Nanobody variants against an IrrE N-terminal-like domain-containing protein from Leuconostoc

The starting design is a nanobody (VHH) that sets all three CDR loops against a mostly helical surface of its target, an IrrE N-terminal-like domain-containing protein from Leuconostoc.

Target sequence, possibly one domain of the protein: MLKKTEQRPSFKSDAIQEYFERIIYQNKLTILHLHGSAYDPDVVNLNKRVIIINCNYETHFSYDFRVAHEIAHLLHQLSSSNYHRNYFAKVTIEKRAHIDAIQLLLDFYFADLTSQKWRWDNRFNFINTFGLGPLTHLVERLLTPIKKVCE

Starting design: QVQLVETGGGLVQPGGSLRLSCTASGFNSIFSSLNWVRQAPGKGLEWLSRIILIAGTIKYADSVKGRFTISRDNAKNTLYLQMNSLQPDDTAVYFCARIPIGLDETPGAADSWGQGTQVTVSS

Here is the predicted structure of the unmutated complex.
């Protein structure tokens, strides 16, 4: 049985911890921390509604992005009635989880900022805070309005 | 693919109250925001308030803070806007809109709109 002895790694902001704890509580989820191998990724258990963070997982993504990403995976699959059985579905699911995770972090980070210009001007601070360099184009897309069709 | 339908508009006297409803049907991701936006006669769109569905995080425009309150009924997929202390300058068509989280508070970024419901405040 995996030991639930490791606290969430220290991160300077208690505010984001409280933000995630609210989401986890409101959606009836559980988060567990364990010490697996350096190559064992974070996972979700859909039937138990559990997010499992491997404290030893070697990755460039920040802890907070990893939590948001697993929340996105679990809640997306819980809300979906469709099952996809091919490899292209896996790519689409992962892309969706990146989008949803970034949107959670945007809600937290820009909570007090209302200007689209300000959010755009500060996008690299956001990216650096959460280790999202490999996903820069995705962050920029999510901060850019899609042109409306007038009809 | 979400469809949004507003109800609850009408005529009310100054100082009165009204509750608007926005019912969502079809697929609506919990990783989105639902927003109230209004348009007074001859004026542009004014963002009023929103809720982030997954986080429950609520914001209000300063112009309505303290008078308007968002709530929701998850069983009915319905968002409510309770409007109190209504004045004639609250007269407008009120819309429910879905806006991407990073672009919330920006009505032009909405990707889904309801048809709107008319609110008229007059004696």
């Amino acid at each position: 049985m995996l030991k639930k002895t490791e606290q969430r790694p220290s991160f300077k902001s208690d505010a984001i911890q409280e933000y995630f704890e609210r989401i986890i509580y409101q959606n009836k989820l559980t988060i567990l921390h364990l010490h697996g191998s350096a190559y064992d990724p974070d996972v979700v258990n859909l039937n138990k509604r559990v997010i499992i963070i491997n404290c030893n997982y070697e990755t460039h993504f920040s802890y907070d992005f990893r939590v948001a990403h697993e929340i996105a995976h679990l809640l997306h699959q819980l809300s979906s009635s469709n099952y996809h059985r091919n490899y292209f579905a896996k790519v689409t699911i992962e892309k969706r989880a990146h989008i949803d995770a970034i949107q959670l972090l945007l809600d937290f980070y820009f909570a007090d900022l209302t200007s689209q210009k300000w959010r755009w001007d500060n996008r690299f601070n956001f990216i650096n805070t959460f280790g999202l360099g490999p996903l820069t184009h995705l962050v920029e897309r999510l901060l850019t309005p899609i042109k409306k069709v007038c009809e | 693919q979400v469809q949004l339908v507003e109800t609850g508009g009408g005529l009310v006297q100054p100082g009165g109250s009204l509750r608007l409803s926005c019912t969502a049907s079809g697929f609506n991701s919990i990783f989105s925001s639902l927003n109230w936006v209004r348009q007074a006669p001859g004026k542009g769109l004014e963002w009023l308030s929103r809720i982030i569905l997954i986080a429950g995080t609520i914001k209000y425009a300063d112009s309505v803070k303290g008078r308007f309150t968002i709530s929701r009924d998850n069983a009915k997929n319905t968002l409510y806007l309770q409007m109190n202390s209504l004045q004639p300058d609250d007269t407008a068509v009120y819309f429910c809109a879905r806006i991407p989280i990073g672009l919330d508070e920006t009505p032009g970024a909405a990707d889904s709109w309801g048809q709107g419901t008319q609110v008229t405040v007059s004696s």

Numbering runs sequentially along each chain and follows no antibody scheme. The binder's CDR1 and CDR2 cover a hydrophobic patch around target I23, L75 and L104, while CDR3 stretches from target Q103 and D107 toward R119 and P145. Every structure and binding effect described here comes from a prediction model, and none has been measured.

1. Binder I54 in CDR2 rests against target I23, L75 and L104, and its backbone hydrogen-bonds to N27. What does I54T do?

Prediction: Predicted affinity decreases sharply, and the variant has no reliable pose. Threonine is smaller and more polar, so it probably covers these three hydrophobic side chains poorly.

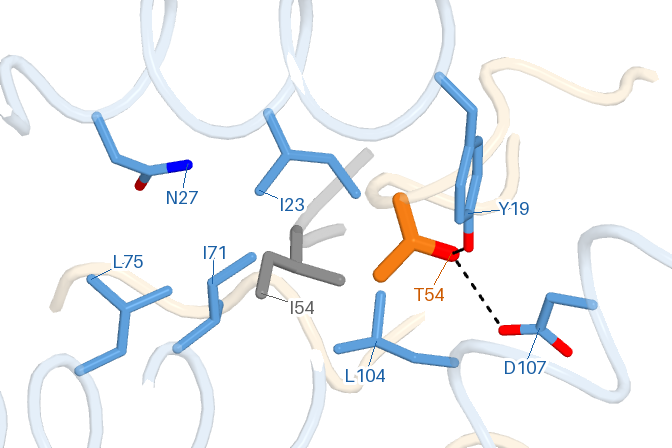
I54T is shown near target I23, N27, L75 and L104, with the old side chain gray, the new one orange and target residues blue. These views use one predicted model apiece and draw its polar contacts as dashes; the text counts only contacts that most of the models share.

2. Binder L103 in CDR3 lies against target Q116, L143, T144 and P145. How does L103M compare with the incumbent, the best design so far?

Prediction: The predicted effect is negative, and the model cannot place the binder with confidence. Methionine is also hydrophobic, but its longer, more flexible chain may fit less well than branched leucine.

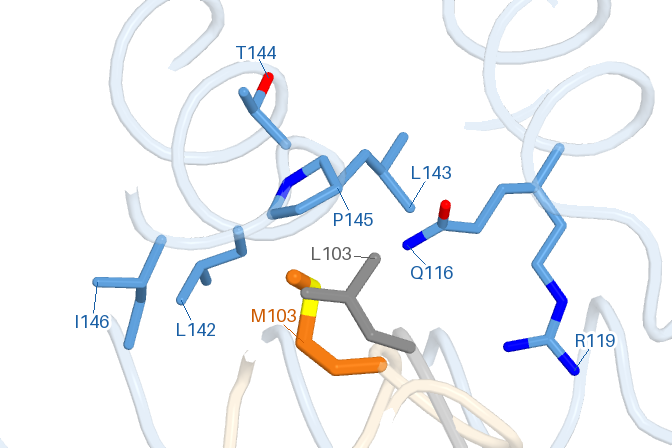
L103M is shown with target Q116, L143, T144 and P145.

3. Binder G102 in CDR3 makes a backbone hydrogen bond to target R119. What follows from G102Q?

Prediction: This variant is expected to be a much weaker binder, and no dependable pose emerges. The loop may need a backbone conformation that favors glycine, or there may be no room for a side chain.

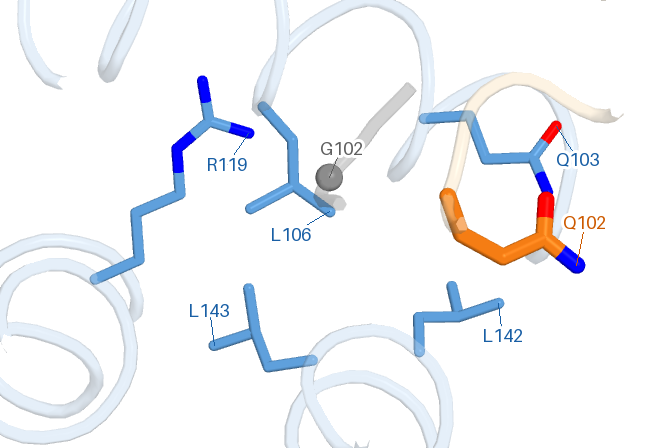
G102Q is shown with target Q103, L106 and R119.

4. Binder E105 in CDR3 touches T114 in a target loop. What happens with E105Y?

Prediction: Predicted affinity is about the same, and the incumbent stays. Y105 makes no lasting target contact. Elsewhere, binder F31 gains contact with target H76, and binder I101 with target L104. Binder R50 loses its salt bridge to target D107, I52 leaves that same aspartate, and A55 leaves target Y19. Position 105 seems to contribute little, although these gains and losses could also cancel.

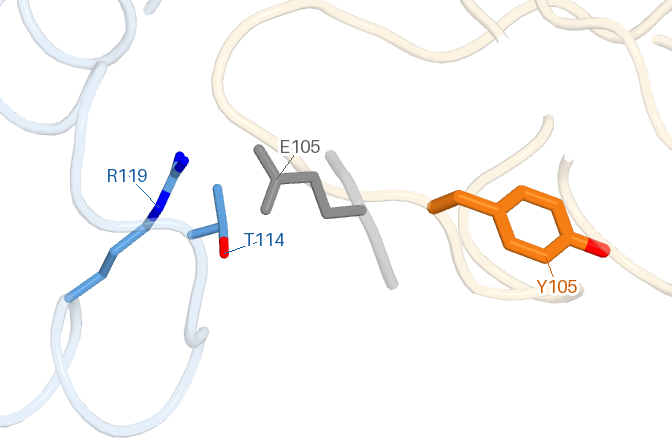
E105Y is shown with target T114 and R119.

5. Binder I52 in CDR2 touches target D107. In CDR3, I101 touches target Q103 and D107, and L103 meets target Q116 and L143 through P145. What do I52V, I101V and L103D do together?

Prediction: The predicted effect is strongly negative, with no trustworthy placement. The valines each remove a carbon, and aspartate brings a charge to a partly nonpolar surface. Any of these could contribute, and their shares cannot be separated.

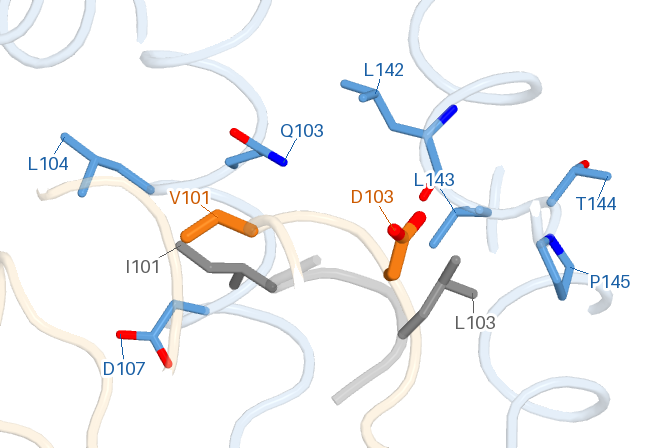
L103D and I101V are laid onto the incumbent's pose near target Q103, D107, L143 and P145.

6. Binder F31 in CDR1 sits against target A72, L75, D100 and L104. K59 in CDR2 hydrogen-bonds to the backbone of target A111 and lies near the like-charged R119, with which binder D104 in CDR3 forms a salt bridge. How does the combination F31H, K59E and D104W fare?

Prediction: A large decrease in affinity is predicted, and the pose is uncertain. Glutamate could relieve the charge repulsion, but a more polar ring at 31 and the removal of a salt bridge may outweigh that. None of the three is tested alone.

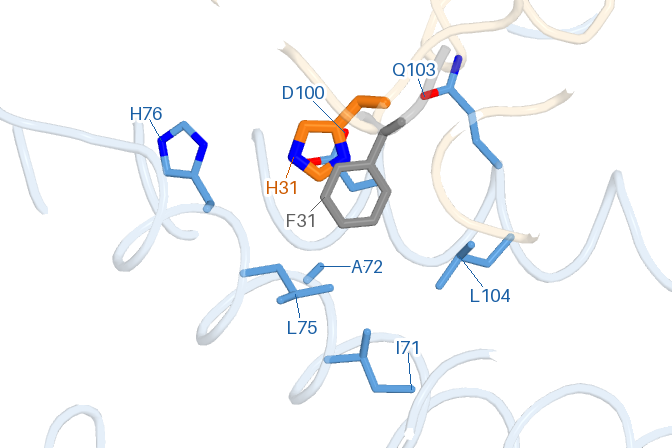
F31H is laid onto the incumbent's pose near target A72, L75, D100 and L104.

7. Binder R50 in CDR2 forms a salt bridge with target D107. Binder I101 touches target Q103 and D107, and binder L103 lies by target Q116 and L143 through P145. What is the result of R50H, I101H and L103Y?

Prediction: A far weaker binder is expected, and the model finds no convincing arrangement. Two new rings may crowd CDR3 while the shorter histidine at 50 gives up arginine's reach, but the result belongs to the whole set.

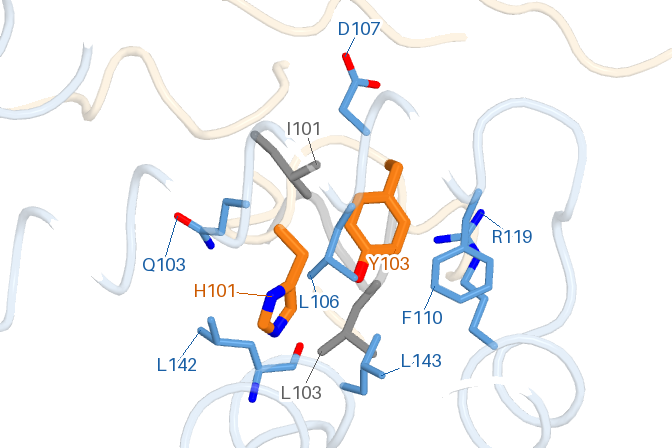
L103Y and I101H are laid onto the incumbent's pose near target Q103, D107, F110 and R119.

8. What if binder R50, the salt-bridge partner of target D107, is changed alone by R50V?

Prediction: Predicted affinity decreases, and the binder's position is unresolved. Valine cannot pair with aspartate, yet variant 4 loses the same bridge at no net cost. The bridge alone therefore does not explain the result, and arginine may also support the neighboring binder loops.

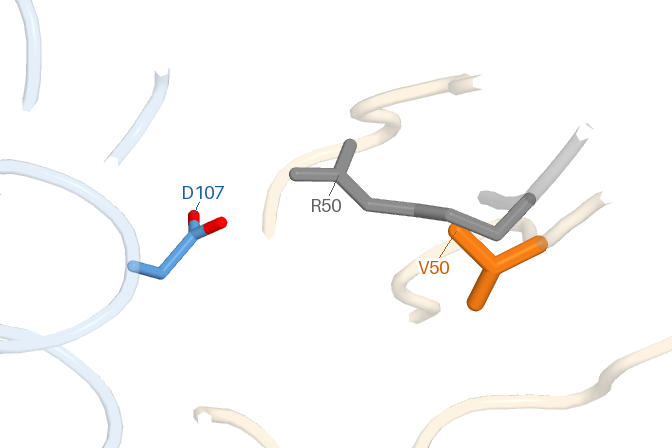
R50V is shown with target D107.

9. The ring of binder F31 contacts target A72, L75, D100 and L104. What does the single replacement F31D do?

Prediction: The predicted effect is negative and large, with no reliable complex. Aspartate probably leaves the hydrophobic patch uncovered while placing a negative charge beside target D100.

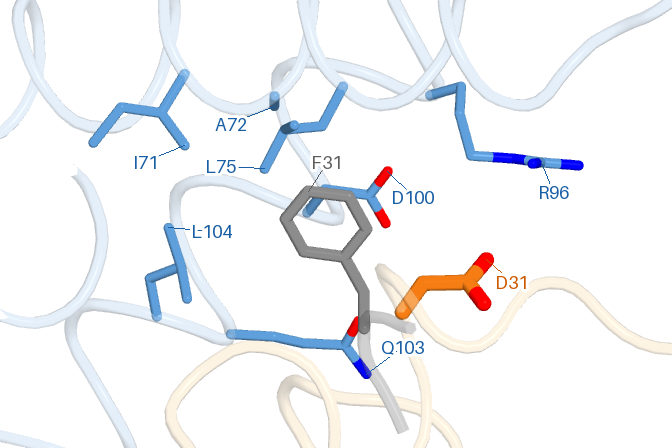
F31D is laid onto the incumbent's pose near target A72, L75, D100 and L104.

10. Binder I30 in CDR1 touches target L75, its neighbor F31 covers the patch around that leucine, and binder L103 meets target Q116 and L143 through P145. How do I30T, F31R and L103T perform together?

Prediction: Predicted affinity decreases steeply, and no pose is well supported. Three hydrophobic side chains become polar or charged at once. Lost nonpolar packing is a plausible cause, though no one replacement can be singled out.

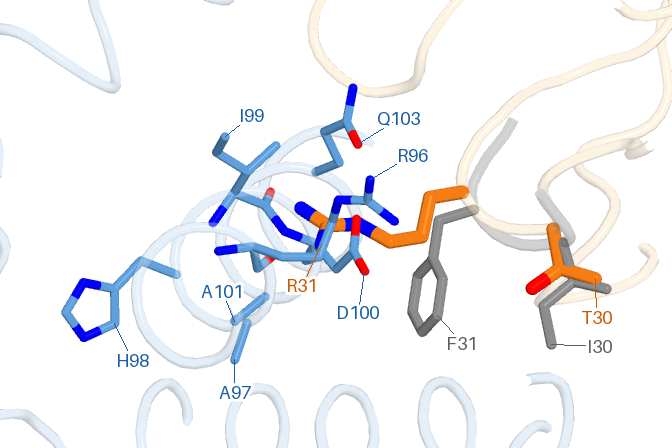
F31R and I30T are laid onto the incumbent's pose near target R96, D100 and Q103.

11. Binder L103 contacts target Q116, L143, T144 and P145. What comes of L103N, which substitutes an amide of similar size?

Prediction: The variant is expected to be a weaker binder, and its placement is doubtful. With the rest of this loop unchanged, asparagine probably offers nothing to make up for leucine's packing.

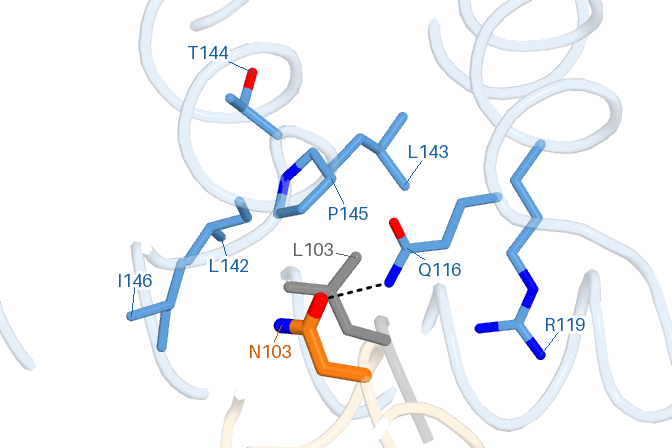
L103N is shown with target Q116, L143, T144 and P145.

12. Binder I54 sits among target I23, L75 and L104, with a backbone hydrogen bond to N27. What is the effect of I54D?

Prediction: The predicted effect is strongly negative, and the model settles on no clear pose. Burying a carboxylate among these side chains is likely to be costly. Together with I54T, this suggests that the site needs a sizeable hydrophobic residue.

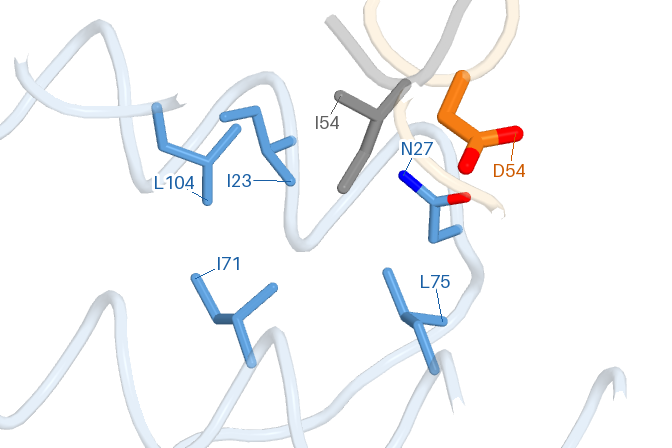
I54D is laid onto the incumbent's pose near target I23, N27, L75 and L104.

13. Binder I101 in CDR3 leans on Q103 and D107 of a target helix. What does I101N do?

Prediction: Predicted affinity increases, and this variant becomes the incumbent. N101 only grazes target Q103, and the pose shifts. Binder F31 trades target A72 and L75 for Q103. Binder R50 exchanges its salt bridge with target D107 for a hydrogen bond to the backbone of A111, and the backbone of binder A55 hydrogen-bonds to target R22. Asparagine's own contact does not explain the gain, which may come from this rearrangement.

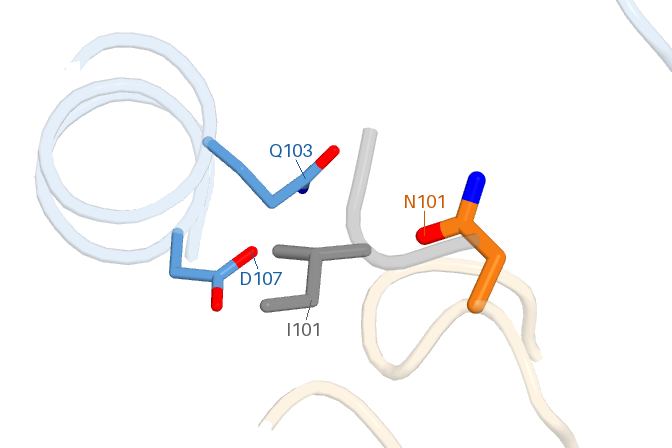
I101N is shown with target Q103 and D107.

14. In the incumbent carrying N101, binder L103 lies against target L106, D107, F110 and R119, and its backbone hydrogen-bonds to R119. What follows from L103Q?

Prediction: A much weaker binder is expected, with no dependable pose. In this arrangement leucine occupies a partly hydrophobic site, where a polar amide is probably a poor substitute.

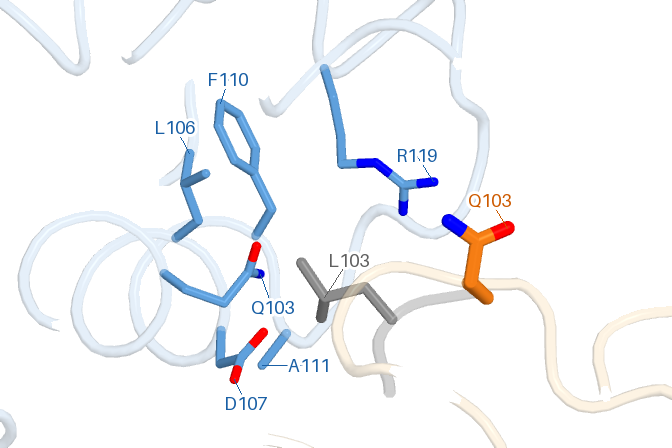
L103Q is shown with target L106, D107, F110 and R119.

15. In the same incumbent, binder N101 grazes target Q103, binder L103 occupies the site by target L106 and F110, and binder D104 just brushes target Q116. What do N101I, L103Q and D104P do together?

Prediction: The predicted effect is strongly positive, and all three replacements pass into the new incumbent. The pose shifts again. The restored I101 meets target Q103 and D107, binder Q103 hydrogen-bonds to the backbone of target L142, and P104 rests on target T114 and R119. Binder F31 leaves target Q103 and regains A72, binder I54 recovers its backbone bond to target N27, and binder T57 meets target R22. Binder R50 and A55 lose their contacts with target A111 and Y19, respectively.

Proline may stiffen CDR3 in a shape that gives glutamine a hydrogen-bond partner, although its contribution is not isolated. The contrast with variant 14 shows how much the outcome of a variant carrying L103Q depends on the neighboring residues.

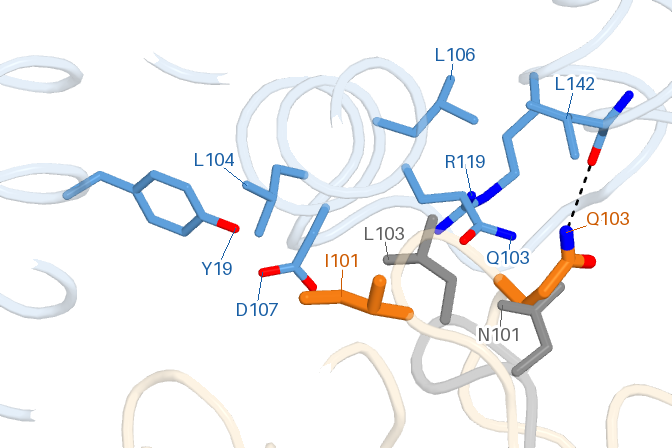
L103Q and N101I are shown with target Q103, D107, R119 and L142.

16. Binder I101 again touches target Q103 and D107, now in a loop that carries glutamine at 103 and proline at 104. How does I101F fare?

Prediction: Predicted affinity decreases, so the incumbent stays. In a shifted pose, F101 contacts target D100, Q103 and L104, and its backbone hydrogen-bonds to R96. Binder R50 and I52 regain target D107, and binder A55 regains target Y19. However, binder F31 loses target L104, binder T57 leaves target R22, and the backbone bond from binder G102 to target R119 breaks. The larger ring may compete with F31 and displace contacts worth more than those it adds.

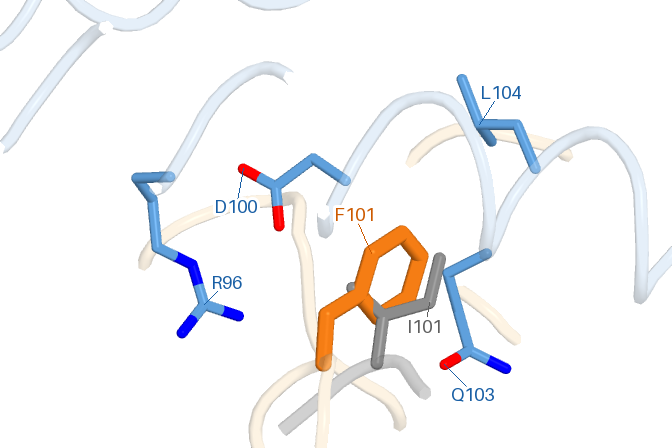
I101F is shown with the old binder laid onto the new pose, near target R96, D100, Q103 and L104.

The best design overall is variant 15: QVQLVETGGGLVQPGGSLRLSCTASGFNSIFSSLNWVRQAPGKGLEWLSRIILIAGTIKYADSVKGRFTISRDNAKNTLYLQMNSLQPDDTAVYFCARIPIGQPETPGAADSWGQGTQVTVSS

It differs from the starting design only by L103Q and D104P, since position 101 returns to isoleucine. It is expected to be a much stronger binder than the start, and its interface is modelled with confidence.

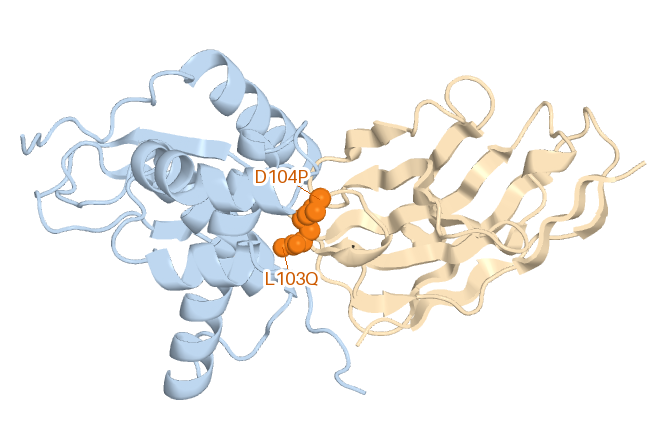
The whole final complex is shown with the target pale blue, the binder pale orange and the side chains from L103Q and D104P as orange spheres.

The predictions favor hydrophobic cover for the target patch around I23, A72, L75 and L104, supplied by an aromatic F31 and an aliphatic I54 on the binder, with I30 alongside. In CDR3 they favor glycine at 102, whose backbone bonds to target R119, flanked by binder I101, Q103 and P104 as a set. That set offers modest bulk against the target helix, an amide for the backbone of target L142 and a compact ring against target T114 and R119. Binder R50 is preferred to valine even though its salt bridge comes and goes, while position 105 tolerates tyrosine in the starting design.

The predictions argue against aspartate at binder position 31, small polar or acidic residues at 54, glutamine at 102 and phenylalanine at 101. They also disfavor replacing binder L103 by itself: methionine, asparagine and glutamine each lower predicted affinity as single replacements, so this position is best chosen together with its neighbors.